User: The target is a PIN domain-containing protein, and the binder is a nanobody.

Target sequence: MSELYFFDTYAFFEIINGNLNYKKYEEVNVITTVFNLAELNYGLKKEKDEKSANEITEKYRAFLVEVTLDDVKEAMSLKIKNKQMSIPDVIGYIIAKKYNAKFLTGDKEFKDKHNVEFVK

Starting nanobody: QLQLVESGGGLVQAGGSMRLSCAASGSSDPLWQGWHRQAPGKQRELVAAIVQTYTVYDDSVKGRFTISRDNTKNTVYLQMNSLKVEDTAVYYCARLVRGGDILKLYWGQGTQVTVSS

Here is the predicted structure of the unmutated complex.
């Protein structure tokens, strides 16, 4: 039995880089959005070659959840009140809230928000 | 083709009880199953959900509502006790399942619950 987690982009990088604080999240139920995988793919292309970046990102296709326009509209209401938060992060937070999934992040802007699992 | 059909809604007096059912037809292996509700003029909100055997509830319904499932009937239930006028809403069941390359949320058509004082 395990809870449902939303992985933000930071979480993916920490897992890929072997951060031991993220080891336990390798065996949980996971969702994410295409916007987080876009950031991941871009960051990997800056650090590695194009083929490696695409192959690594492809491993996470199964975690993708649909983002609707209604989800986007709700997320932008949060964004206008929290201008420091990135668009992928506010969308991810709203998606996590929709399913009562834990929002797994290393972003301090979310540290004290409801149902957030903050891991450095 | 996944189809979800809610039943069990209707009119009930405050303080009363009602059980909603959500029968699924079609094969699915849901990551998440649950109930949302939408009161007039308000946004749709989560009521309760199951992730495998782990259950979650909105704070407004904790202690009064219970979500459960019967896998042999491919059905999810919402038992609603100690109903309040503010529970009046259209209740939608939903499942998060793989639809093609992406996880998609499939909705039932909704069932009206009206709680009178």

Where is the site?

Expert: It spans target R61 to E66, running from a helix into a loop, along with target Y99, N100, E3, L4 and N29. Numbering is sequential along each chain, not an antibody scheme. All structures and outcomes here are computed, not measured. Each variant is compared with the reference, the best design so far.

User: What does R98P in the binder's CDR3 do?

Expert: It is strongly disfavored by the calculation. Binder R98 rests against target A62 and hydrogen-bonds to its backbone. Proline cannot donate that bond and may distort the loop, though the variant has no reliable pose to confirm this.

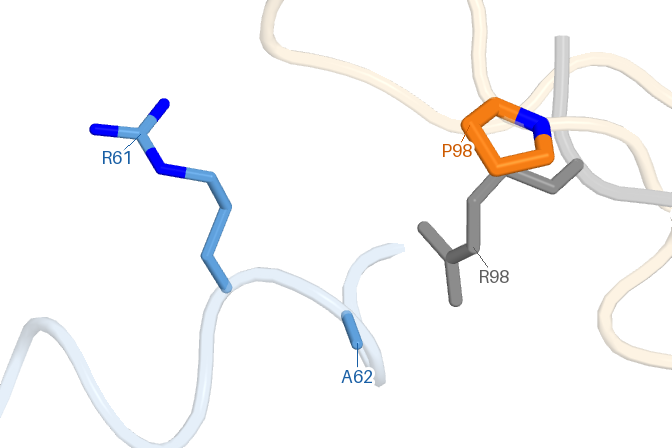
R98P near target R61 and A62, with the old side chain gray, the new one orange and target residues blue. These views use one predicted model apiece and draw its polar contacts as dashes; the description keeps to bonds found in a majority of the models.

User: And R98F?

Expert: It comes out far behind, with no dependable placement. Phenylalanine offers bulk but no side-chain donor for target A62, which suggests that size alone cannot replace arginine.

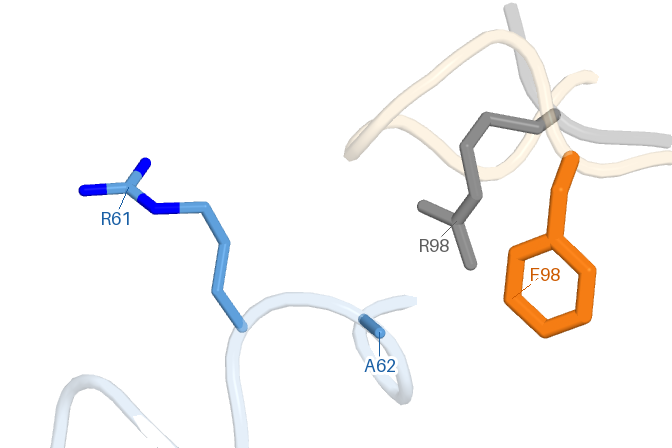
R98F overlaid on the reference pose, near target R61 and A62.

User: What about L96Q with I102F?

Expert: The calculation heavily disfavors the pair. In CDR3, L96 touches target V65 and Y99, while I102 lies along target L64 to E66. Added polarity or a bulky ring could upset this packing, but the pose is uncertain and the effects cannot be separated.

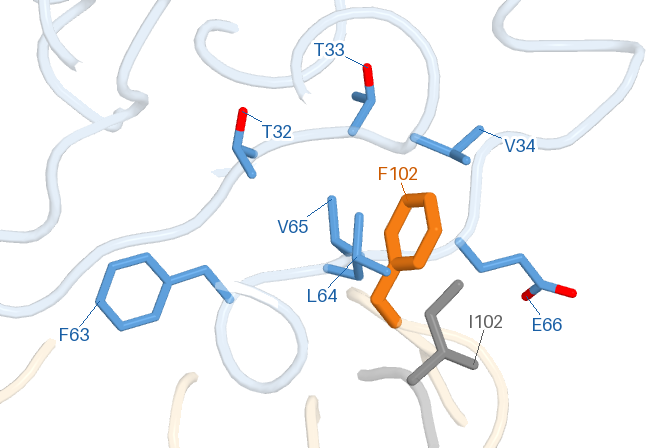
I102F overlaid on the reference pose, near target L64, V65 and E66.

User: How does T53I with L96V fare?

Expert: It falls far behind in the prediction, without a trustworthy pose. Binder T53 in CDR2 only grazes target M1. Shortening L96 may weaken packing against target V65 and Y99, though either change could be responsible.

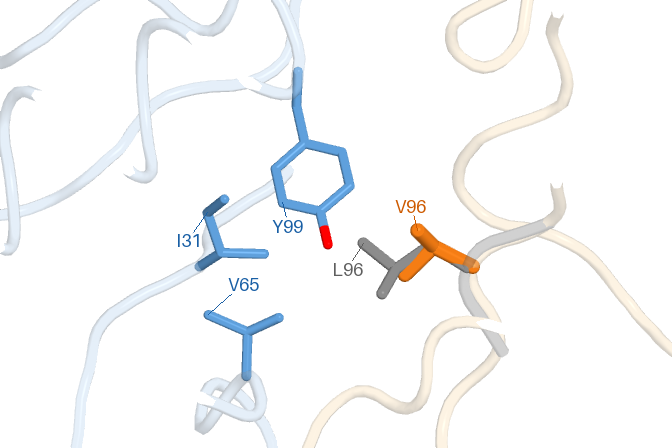
L96V overlaid on the reference pose, near target I31, V65 and Y99.

User: And Y54F with L96W?

Expert: This is strongly disfavored, and its placement is unresolved. Binder Y54 in CDR2 hydrogen-bonds to target E3, and phenylalanine lacks its hydroxyl. Tryptophan might also crowd target V65 and Y99.

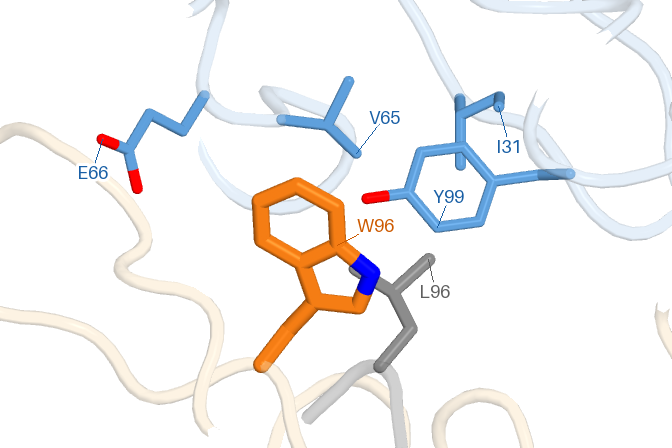
L96W beside target I31, V65, E66 and Y99.

User: What does K104H do?

Expert: It comes out behind. Binder K104 in CDR3 lies against target E66. Shorter, mostly neutral histidine probably suits that acidic neighbor less well, but no reliable pose shows this.

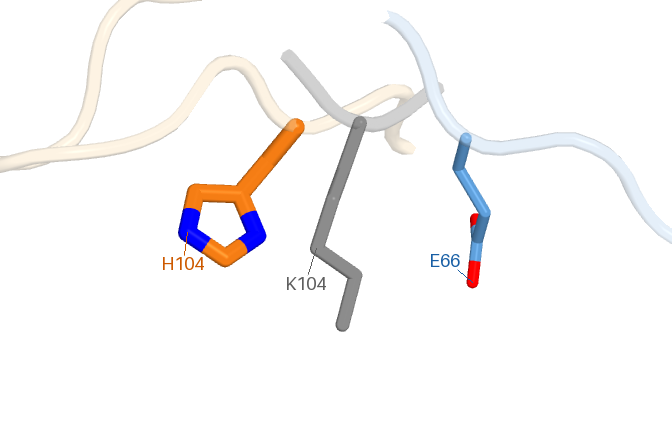
K104H overlaid on the reference pose, beside target E66.

User: What about V51L in CDR2?

Expert: The prediction is about level, so valine stays. Both side chains meet target L4, and leucine also reaches target N29, without evident benefit.

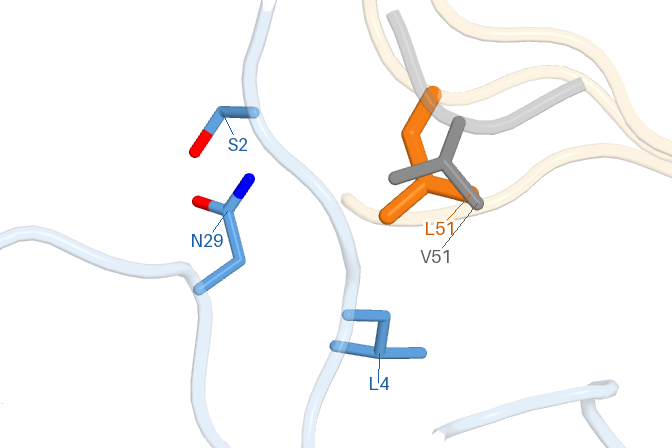
V51L near target S2, L4 and N29.

User: And L96F alone?

Expert: It lands far behind, with no convincing pose. Phenylalanine is still hydrophobic, so the space beside target V65 and Y99 seems to require a particular shape as well.

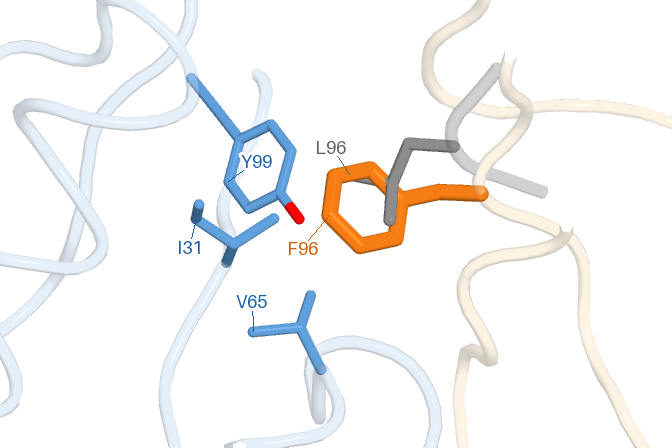
L96F beside target I31, V65 and Y99.

User: How does W32M in CDR1 fare?

Expert: The calculation strongly disfavors it. Binder W32 presses against target Y99 and hydrogen-bonds to its backbone. Methionine has neither the broad ring nor its NH, a plausible explanation, although the new contacts are uncertain.

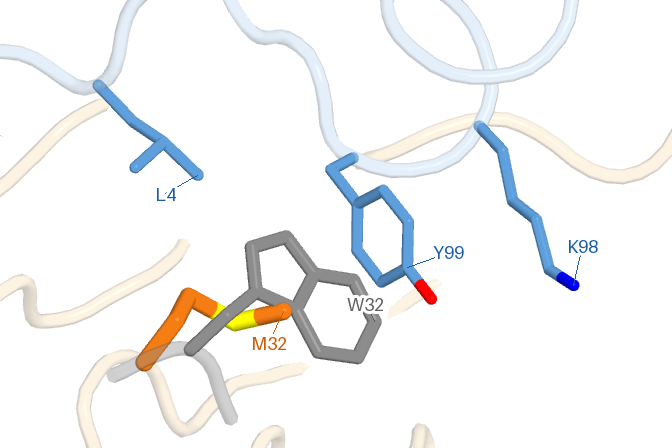
W32M near target L4, K98 and Y99.

User: What about L103N in CDR3?

Expert: It comes out ahead and becomes the reference. Leucine lies against target L64 and V65, with main-chain hydrogen bonds to target L64 and E66. Asparagine keeps the main-chain bond to L64 and adds side-chain bonds to the backbone of target A62 and L64.

These apparently outweigh losing leucine's packing and the E66 bond. Binder R98 also lets go of target A62, and binder L31 of target N29.

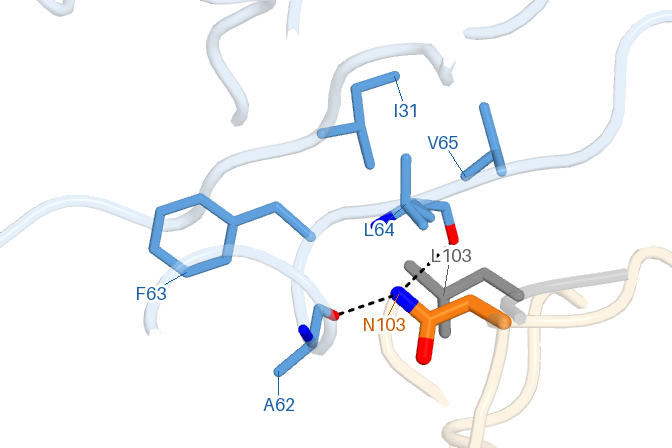
L103N beside target A62, F63, L64 and V65.

User: And Q52K in CDR2?

Expert: It makes little predicted difference and is not kept. Glutamine hydrogen-bonds to target N29, whereas lysine only brushes target S2 and N29, so that bond seems dispensable.

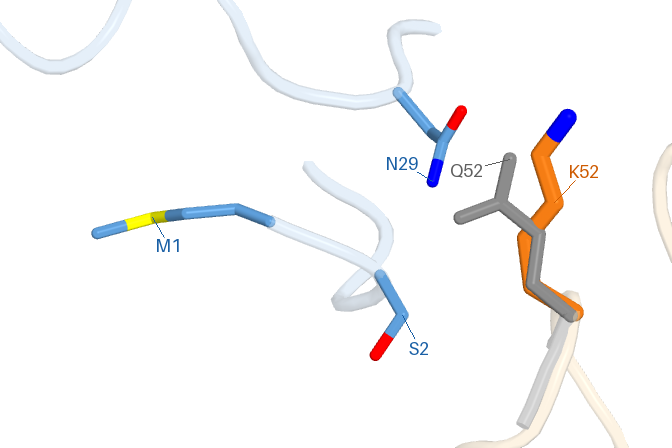
Q52K near target M1, S2 and N29.

User: What does L96F with G100E do?

Expert: The pair is heavily disfavored and cannot be placed reliably. Binder G100 in CDR3 just skims target R61. Since L96F alone fares similarly, disturbed packing at target V65 and Y99 could suffice to explain this, leaving glutamate's role unknown.

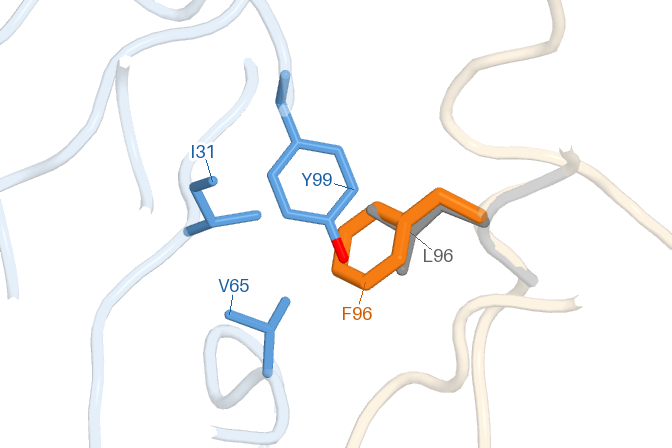
L96F overlaid on the reference pose, near target I31, V65 and Y99.

User: How about V51Q with R98Q?

Expert: It comes out far behind, with an uncertain pose. Binder V51 meets hydrophobic target L4, which may suit glutamine poorly. Binder R98 has no persistent target contact in this reference, so contacts do not explain any cost of replacing it.

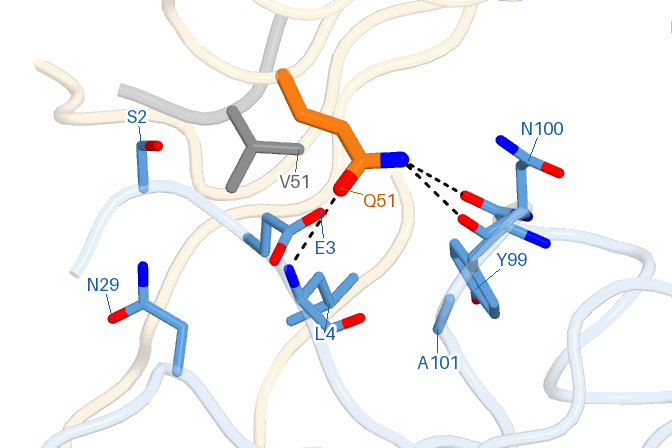
V51Q near target L4, N29, Y99 and N100.

User: And W32Y?

Expert: Tyrosine is strongly disfavored, yielding no dependable pose. Together with W32M, this suggests that tryptophan's particular geometry lets it both cover target Y99 and bond to its backbone.

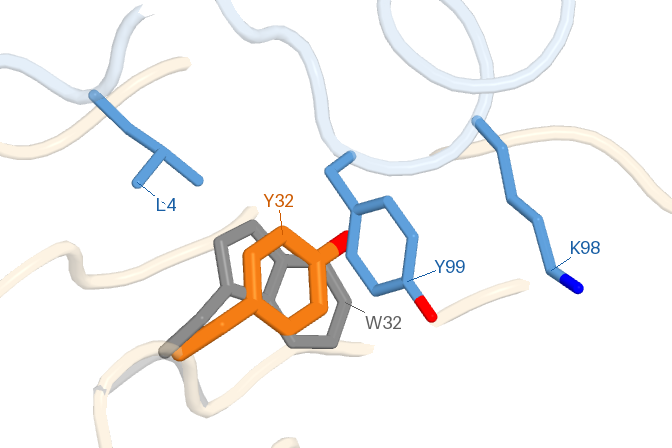
W32Y near target L4, K98 and Y99.

User: What does V56S in CDR2 do?

Expert: The calculation favors it, and it joins L103N in the reference. Valine simply rests against target N100, while serine hydrogen-bonds to it. A small hydroxyl is probably a better partner for that polar amide.

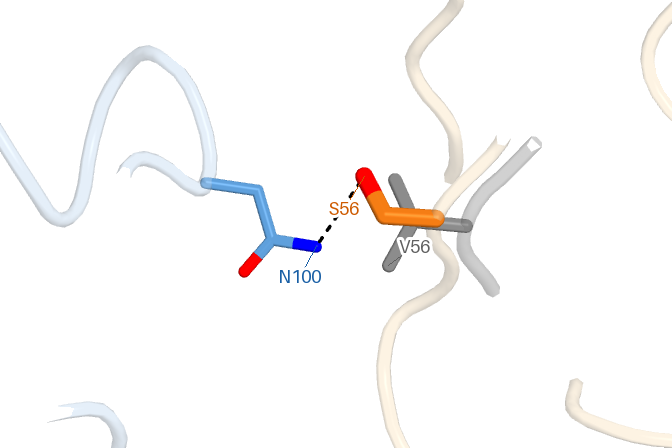
V56S beside target N100.

User: What about K104R?

Expert: It roughly ties in the prediction, so lysine stays. In this background both form a salt bridge with target E66. Given the histidine result, positive charge with sufficient reach seems to be what matters.

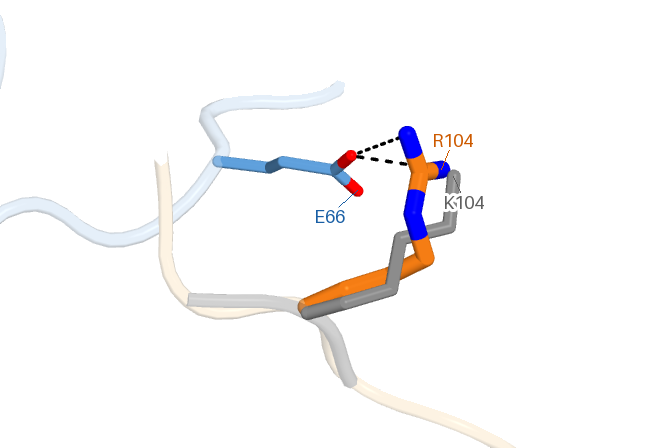
K104R beside target E66.

User: And V51I with D101N?

Expert: The pair comes out ahead, and both changes carry forward. Valine here touches target L4 and N29, while isoleucine touches only L4. In CDR3, asparagine replaces aspartate's salt bridge to target R61 with a hydrogen bond. These contacts do not readily explain the gain, and neither change can be credited alone.

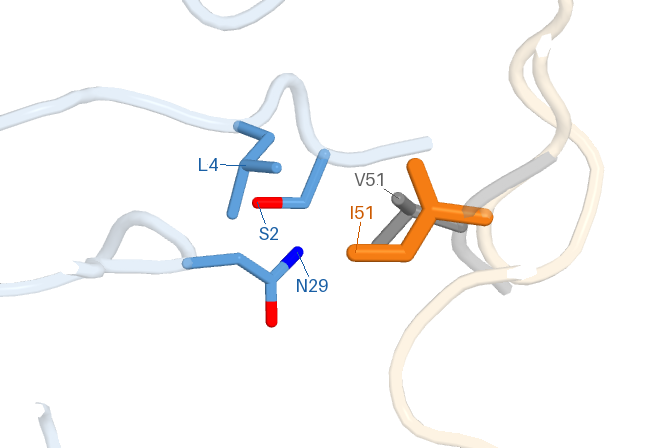
V51I near target S2, L4 and N29.

User: How does I51Q with L96T fare?

Expert: It trails far behind in the prediction. Glutamine still meets target L4, while threonine keeps target Y99 but loses V65. Binder N103 gains packing with target V65 and a main-chain bond to target E66, evidently not enough to compensate. Either polar replacement may be a poor match for its hydrophobic neighbors.

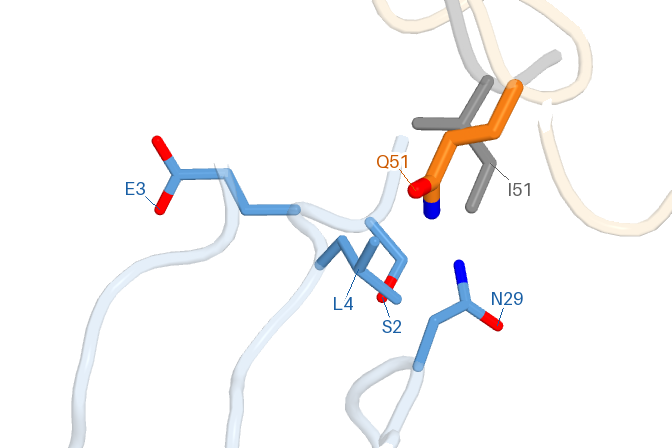
I51Q near target S2, E3, L4 and N29.

User: Which design is best overall?

Expert: The one carrying V51I, V56S, D101N and L103N, which comes out far ahead of the start and has a confidently predicted interface.

Its sequence: QLQLVESGGGLVQAGGSMRLSCAASGSSDPLWQGWHRQAPGKQRELVAAIIQTYTSYDDSVKGRFTISRDNTKNTVYLQMNSLKVEDTAVYYCARLVRGGNINKLYWGQGTQVTVSS

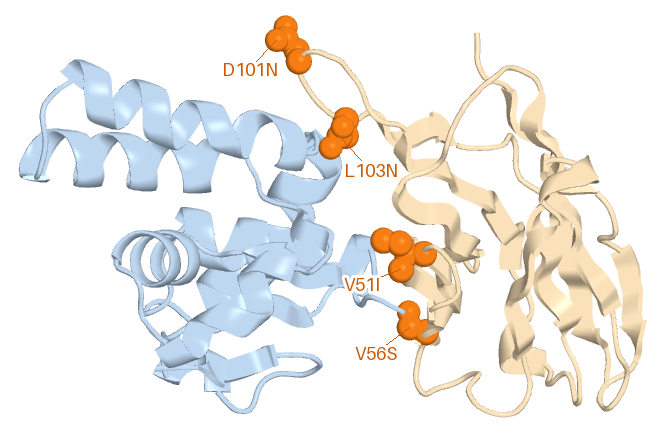
The final complex, with the target pale blue, the binder pale orange and side chains that differ from the start as orange spheres.

User: What does this target want from a binder?

Expert: The predictions favor a closely fitted hydrophobic center: binder W32 against target Y99 and bonded to its backbone, and binder L96 against target V65 and Y99. Binder I102 and L105 extend that packing, and an aliphatic side chain at binder position 51 covers target L4.

Around this center they favor polar partners: asparagine at 103 for the backbone of target A62 and L64, serine at 56 for target N100, and lysine or arginine at 104 for target E66. Binder Y54, N101 and framework H36 add modelled hydrogen bonds to target E3, R61 and the K98 backbone, respectively, though their individual worth is untested.

The predictions argue against methionine or tyrosine at binder position 32, proline or phenylalanine at 98, and histidine at 104. Glutamine at 51 is suspect but appears only in pairs. Every variant replacing binder L96 falls far behind, although only phenylalanine is tested alone.